The target is a DUF985 domain-containing protein from Pseudomonadota.

Target sequence: MNTPTAEALIQRLKLQPHPEGGYFRQTWVAKAKDGTRPAGTCIYFLLKAGENSHWHRVDAVEIWHYYAGAPLILSLSETDGGPARDVILGPDFAQGQEPQRIVPKGVWQAARSTGDYTLVGCTVSPGFRFEGFELAPVGFDIARA

Starting minibinder: MTVEELVEKIIQNYREEDHASATVYLIELARKVTPEQRKEVLEALGKENPKDEKYSKKYLKNR

Predicted starting complex, target first:
Amino acid sequence: MNTPTAEALIQRLKLQPHPEGGYFRQTWVAKAKDGTRPAGTCIYFLLKAGENSHWHRVDAVEIWHYYAGAPLILSLSETDGGPARDVILGPDFAQGQEPQRIVPKGVWQAARSTGDYTLVGCTVSPGFRFEGFELAPVGFDIARA
Amino acid sequence: MTVEELVEKIIQNYREEDHASATVYLIELARKVTPEQRKEVLEALGKENPKDEKYSKKYLKNR
Repeated sequence: MNTPTAEALIQRLKLQPHPEGGYFRQTWVAKAKDGTRPAGTCIYFLLKAGENSHWHRVDAVEIWHYYAGAPLILSLSETDGGPARDVILGPDFAQGQEPQRIVPKGVWQAARSTGDYTLVGCTVSPGFRFEGFELAPVGFDIARA
Repeated sequence: MTVEELVEKIIQNYREEDHASATVYLIELARKVTPEQRKEVLEALGKENPKDEKYSKKYLKNR
């Protein structure tokens, strides 16, 4: 089975580097009337070994969709103090993985790949906006249960 | 990337309705902009869209 490399996917999908790690590109934004929030947005997101999606939260529901690579650990916490819980985004249902994971509005989320890379899609409904995005400061961490 | 280049990228991505990319450049801008540059940068962002200036103040204030 020919599994593409992370570099091949980055080039093929025209992904841009993220300053915190990983690679992304917005693929869709729902059309909306002037001044109203779009119904949804979607991106590709790729994380390589050693890269992290640092703790962040958004003012809308986000769904992570597994596409390729190793399974991804998605860490979630409803509060700043935790405890955080880990869920596995991936294709192997027999091992308790699921290819879709829902992050409720306002829930802290962080992520890392368990292998060479993971490619996912992220949909946000209503659409992603930067005034609704909060990235935690450097050094912020939430302990696991 | 220079402060001026980052401002241009934010405006371009906002015009293209790519808030994900605009946010990435805004985070990088907040790390680079000096207090002396802040007023001029906010004015440049606000000329394109007053909402951009409002949202950018939130991130630049937290620098």

All structures and binding effects described here are computed predictions; none were measured.

## Step 1: Positions 25, 58 and 59

Changing the binder's Tyr25 to Asn, Lys58 to Arg and Tyr59 to Arg is predicted to impair binding. In the starting design, Tyr25 hydrogen-bonds to target Gln16, Tyr59 rests on target Phe130 and bonds to the Phe133 backbone, and Lys58 has no steady partner. Losing the tyrosines may be the problem, but the variant cannot be placed reliably. The starting design remains the parent sequence, the best so far and the base for further substitutions.

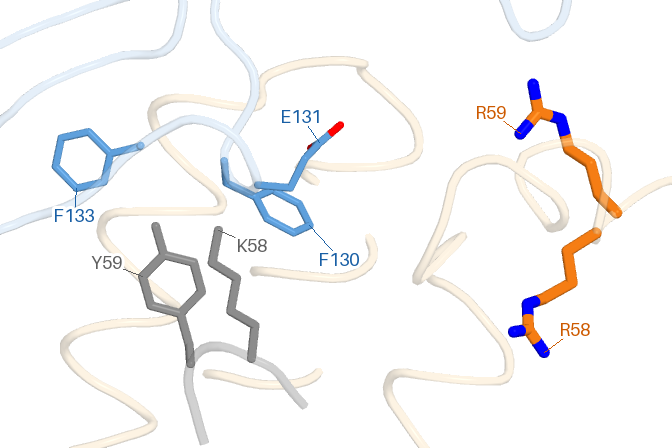
Tyr59 to Arg and Lys58 to Arg, overlaid on the parent pose near Phe130, Glu131 and Phe133, with old side chains gray, new ones orange and target residues blue. Each close-up shows one of several predicted models, with close polar atoms joined by dashes; the text follows the consensus of the predictions, so the two can differ.

## Step 2: Position 17

Glu17 to Asp leaves predicted binding about the same and is not kept. This loop residue bonds to target Gln26 through the backbone, which may be why a shorter side chain is tolerated. An added contact with target Val29 brings no clear benefit.

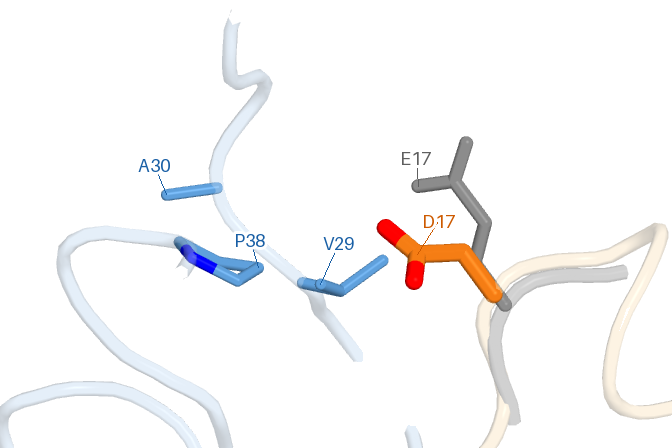
Glu17 to Asp beside target Val29, Ala30 and Pro38.

## Step 3: Positions 18, 23 and 26

Asp18 to Ser, Thr23 to Phe and Leu26 to Phe are together disfavored by the calculation. In the parent sequence, Asp18 lies against target Gln26, while Thr23 and Leu26 on helix 2 meet the target's cluster of Phe128, Phe130 and Phe133. Two more rings may crowd that patch, though there is no dependable pose to check.

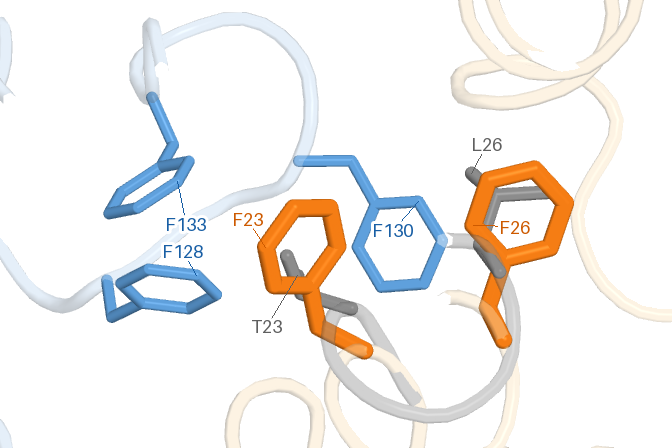
Thr23 to Phe and Leu26 to Phe near target Phe128, Phe130 and Phe133.

## Step 4: Positions 31 and 55

Arg31 to Leu with Tyr55 to Phe is neutral in the calculation, so the parent sequence stays. Position 31 loses its salt bridge to target Glu20. On helix 4, Phe55 keeps the packing against target Phe130 and Glu131 but lacks the hydroxyl that bonded to Glu131. These polar links may be dispensable, or a new contact between binder Ile27 and target Pro19 may compensate.

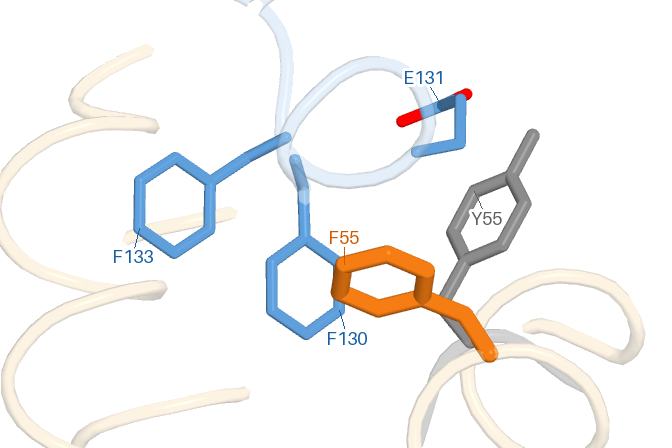
Tyr55 to Phe near target Phe130, Glu131 and Phe133, with the old binder overlaid on the new pose.

## Step 5: Positions 31, 56 and 59

Arg31 to Asn, Ser56 to Arg and Tyr59 to Pro give a predicted loss. Ser56 only grazes target Phe130, but the other two substitutions remove a salt-bridging charge and a packed ring. Proline may also disrupt helix 4. The variant's placement is uncertain, as is each substitution's share of the loss.

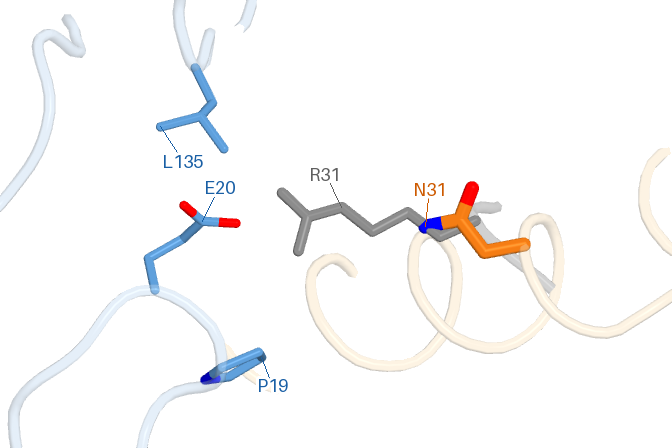
Arg31 to Asn, overlaid on the parent pose near target Pro19, Glu20 and Leu135.

## Step 6: Position 52

Asp52 to Leu is predicted to improve binding greatly. The aspartate on helix 4 hardly reaches target Phe130, whereas leucine packs against it, and binder Ile10 and Ala22 join in. Replacing a charge with hydrocarbon beside this ring probably outweighs the contacts that binder Ile27 and Tyr59 lose with target Phe133. This variant becomes the parent sequence.

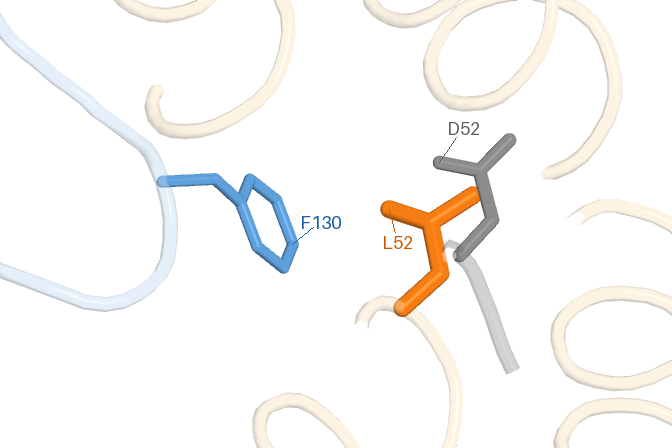
Asp52 to Leu beside target Phe130.

## Step 7: Positions 27, 55 and 59

Ile27 to Pro, Tyr55 to Arg and Tyr59 to Arg produce a large predicted loss. In the parent sequence, Ile27 sits against target Pro19 and Leu135, and Tyr55 covers target Phe130 and Glu131. No trustworthy pose emerges, but a proline within helix 2 and new charges beside a nonpolar surface are both plausible causes.

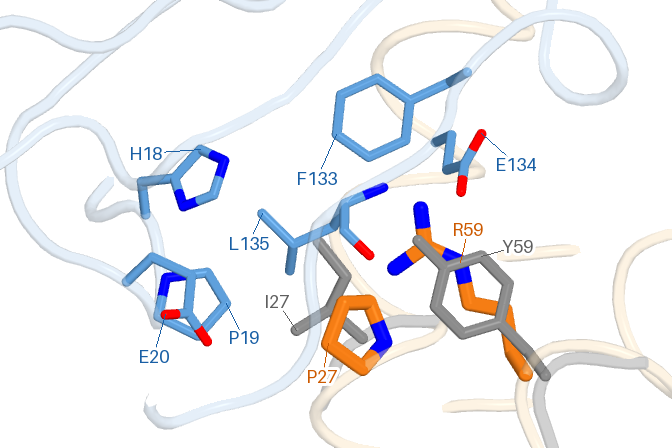
Ile27 to Pro and Tyr59 to Arg, overlaid on the parent pose near target Pro19, Phe133 and Leu135.

## Step 8: Positions 17, 55 and 59

The combination of Glu17 to Gln, Tyr55 to Trp and Tyr59 to Arg is strongly disfavored by the calculation. Tyr55 in the parent sequence bonds to the backbone of target Phe133, a link that bulkier tryptophan may not reproduce. Arg59 would also put a charge near target Leu135. Both ideas are tentative because the modelled complex is unreliable.

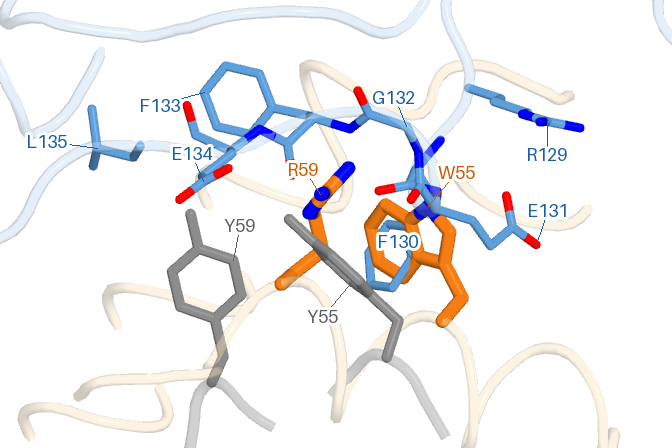
Tyr55 to Trp and Tyr59 to Arg, overlaid on the parent pose along target Arg129 through Leu135.

## Step 9: Positions 55 and 59

Tyr55 to Gln with Tyr59 to Met yields a predicted gain. Gln55 retains the tyrosine's packing partners and hydrogen-bonds to the target backbone at Phe130 as well as Phe133. Where Tyr59 only brushed target Leu135, flexible Met59 settles against Phe133 and Leu135. Either substitution could drive the gain, and both enter the parent sequence.

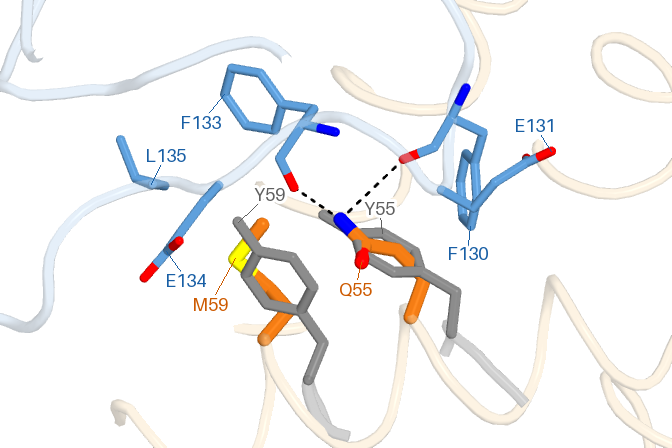
Tyr55 to Gln and Tyr59 to Met beside target Phe130, Glu131, Phe133 and Leu135.

## Step 10: Positions 26 and 52

Leu26 to Val and Leu52 to Lys are predicted to impair binding severely. Both leucines press on target Phe130. Valine has less reach and lysine brings a charge, so the ring probably loses nonpolar cover, although the variant finds no convincing pose.

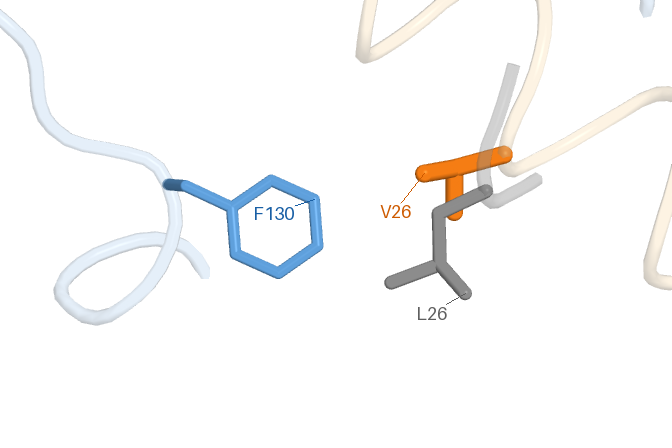
Leu26 to Val, overlaid on the parent pose beside target Phe130.

## Step 11: Positions 17 and 22

Glu17 to Asn with Ala22 to Tyr brings a large predicted loss. Asn17 preserves the backbone bond to target Gln26, but Tyr22 scarcely meets target Phe130, where alanine had packed. The binder shifts, and its Ile10 and Tyr14 also leave that ring, suggesting that tyrosine is too big for this site.

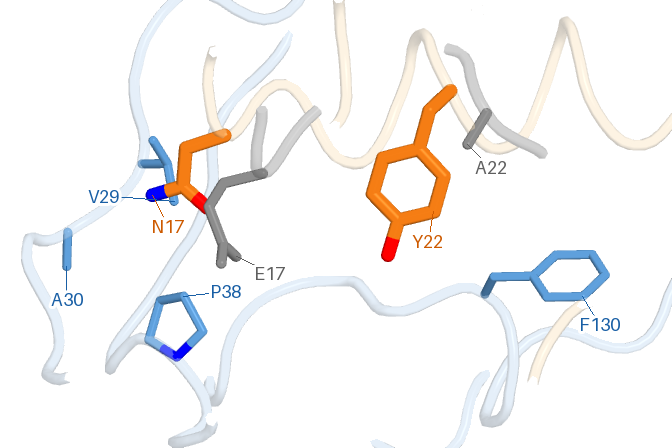
Glu17 to Asn and Ala22 to Tyr with target Val29, Ala30, Pro38 and Phe130.

## Step 12: Positions 17, 22 and 24

Glu17 to Asp, Ala22 to Val and Val24 to Ala are together favored by the calculation. Val22 stays against target Phe130, and Ala24 keeps target Pro19 and Phe24 while releasing His18. Binder Ser21 gains a hydrogen bond to target Gln16, and binder Lys51 reaches Phe130. Asp17 alone was neutral in an earlier background, which hints at the helix 2 substitutions without isolating either. All three carry forward.

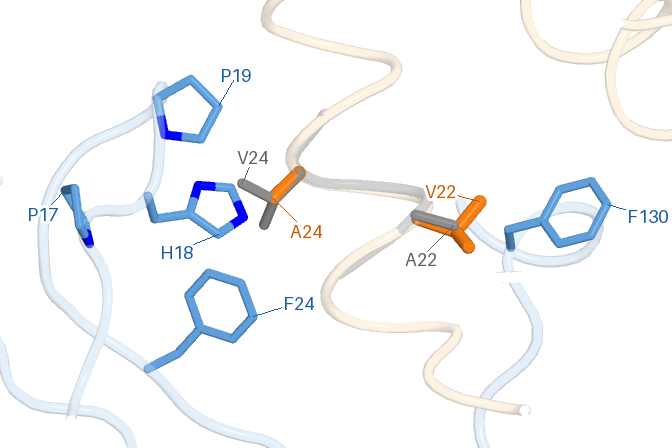
Val24 to Ala and Ala22 to Val near target His18, Pro19, Phe24 and Phe130.

## Step 13: Positions 22 and 52

With Val22 to Ile and Leu52 to Glu, the predicted loss is large. Both parent residues touch target Phe130, so extra bulk or a new charge could upset the packing there. The variant's pose is too uncertain to tell which.

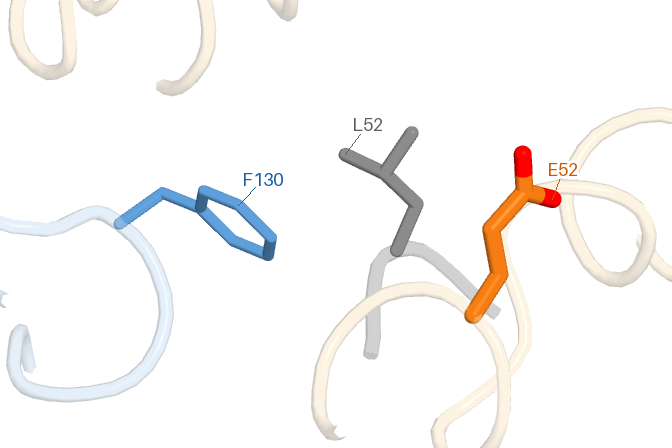
Leu52 to Glu, overlaid on the parent pose beside target Phe130.

## Step 14: Position 27

Ile27 to Asp is strongly disfavored by the calculation. Isoleucine spans target Pro19, Glu20, Phe133 and Leu135, while aspartate keeps only Pro19. Binder Arg31 also loses its salt bridge to target Glu20. A short acid likely fits poorly among nonpolar groups and next to another negative charge.

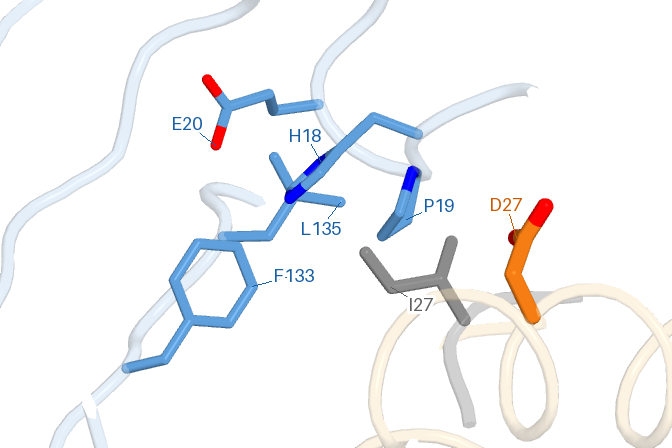
Ile27 to Asp among target Pro19, Glu20, Phe133 and Leu135.

## Step 15: Position 52

Leu52 to Glu, on its own, is predicted to impair binding sharply. Glutamate makes only glancing contact with target Phe130, and neighboring binder Lys51 stops packing against the target's Phe130 and Glu131. This mirrors step 6 and supports the inference that position 52 needs an uncharged, hydrophobic side chain.

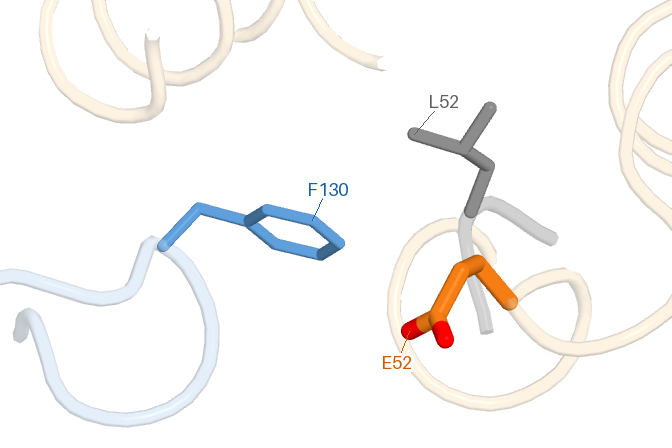
Leu52 to Glu beside target Phe130, with the old binder overlaid on the new pose.

## Step 16: Positions 18 and 55

Asp18 to Asn with Gln55 to Lys results in a predicted loss. Both positions keep their target partners, so their own contacts do not explain it. Elsewhere, binder Glu28 leaves target Pro19 and binder Met59 leaves target Phe133, which may contribute.

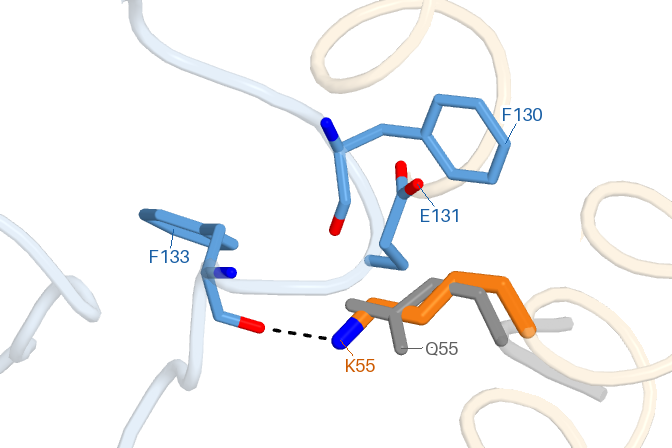
Gln55 to Lys near target Phe130, Glu131 and Phe133.

## Step 17: Position 23

Thr23 to Leu is disfavored by the calculation. Leucine adds target Phe130 to the existing contacts with Phe128 and Phe133. However, binder Ile27 loses target Phe133 and Leu135, and binder Ser21 loses its bond to target Gln16. The larger side chain seems to gain contact at its neighbors' expense.

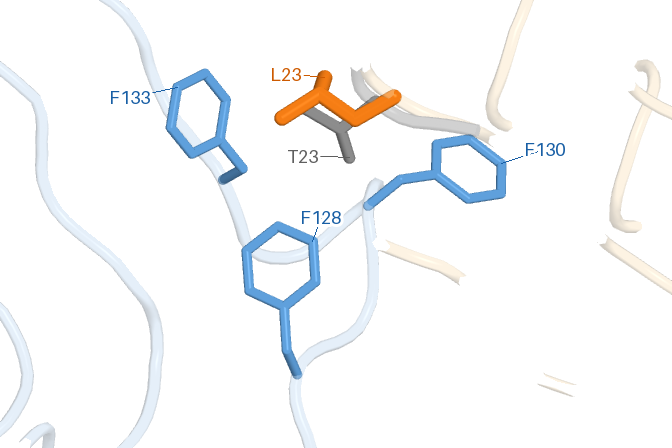
Thr23 to Leu among target Phe128, Phe130 and Phe133.

## What this target wants

The best variant in the series comes from step 12 and is predicted to bind far better than the start. It carries Glu17 to Asp, Ala22 to Val, Val24 to Ala, Asp52 to Leu, Tyr55 to Gln and Tyr59 to Met.

Final sequence: MTVEELVEKIIQNYREDDHASVTAYLIELARKVTPEQRKEVLEALGKENPKLEKQSKKMLKNR

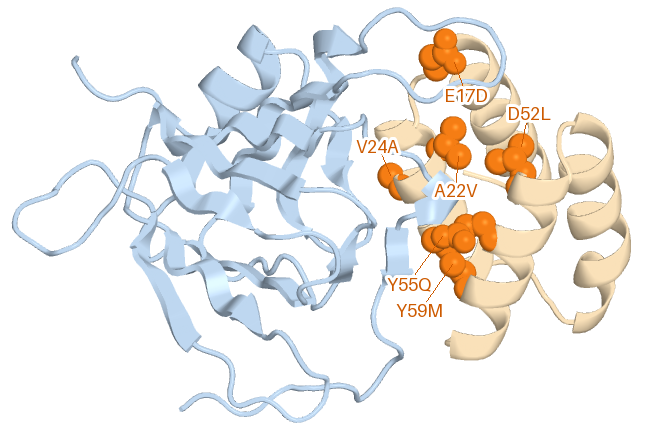
The final complex, with the target pale blue, the binder pale orange and side chains that differ from the start as orange spheres.

The predictions favor a nonpolar enclosure for target Phe130. Binder Leu52 has the clearest support, with Val22 alongside it. A second hydrophobic anchor, binder Ile27, links target Pro19 to Phe133 and Leu135. On helix 4, the favored pair is Gln55, an amide that bonds to the target backbone, and Met59, a flexible nonpolar partner for target Phe133. Compact side chains appear to suit binder positions 22 to 24, while position 17 bonds through the backbone and accepts either Glu or Asp.

The calculations argue most directly against acidic residues at binder positions 27 and 52 and extra bulk at 23. Tyrosine at 22, positive charges at 52, 55 or 59, and prolines in the interface helices also look unfavorable, though they appear only in combination with other substitutions.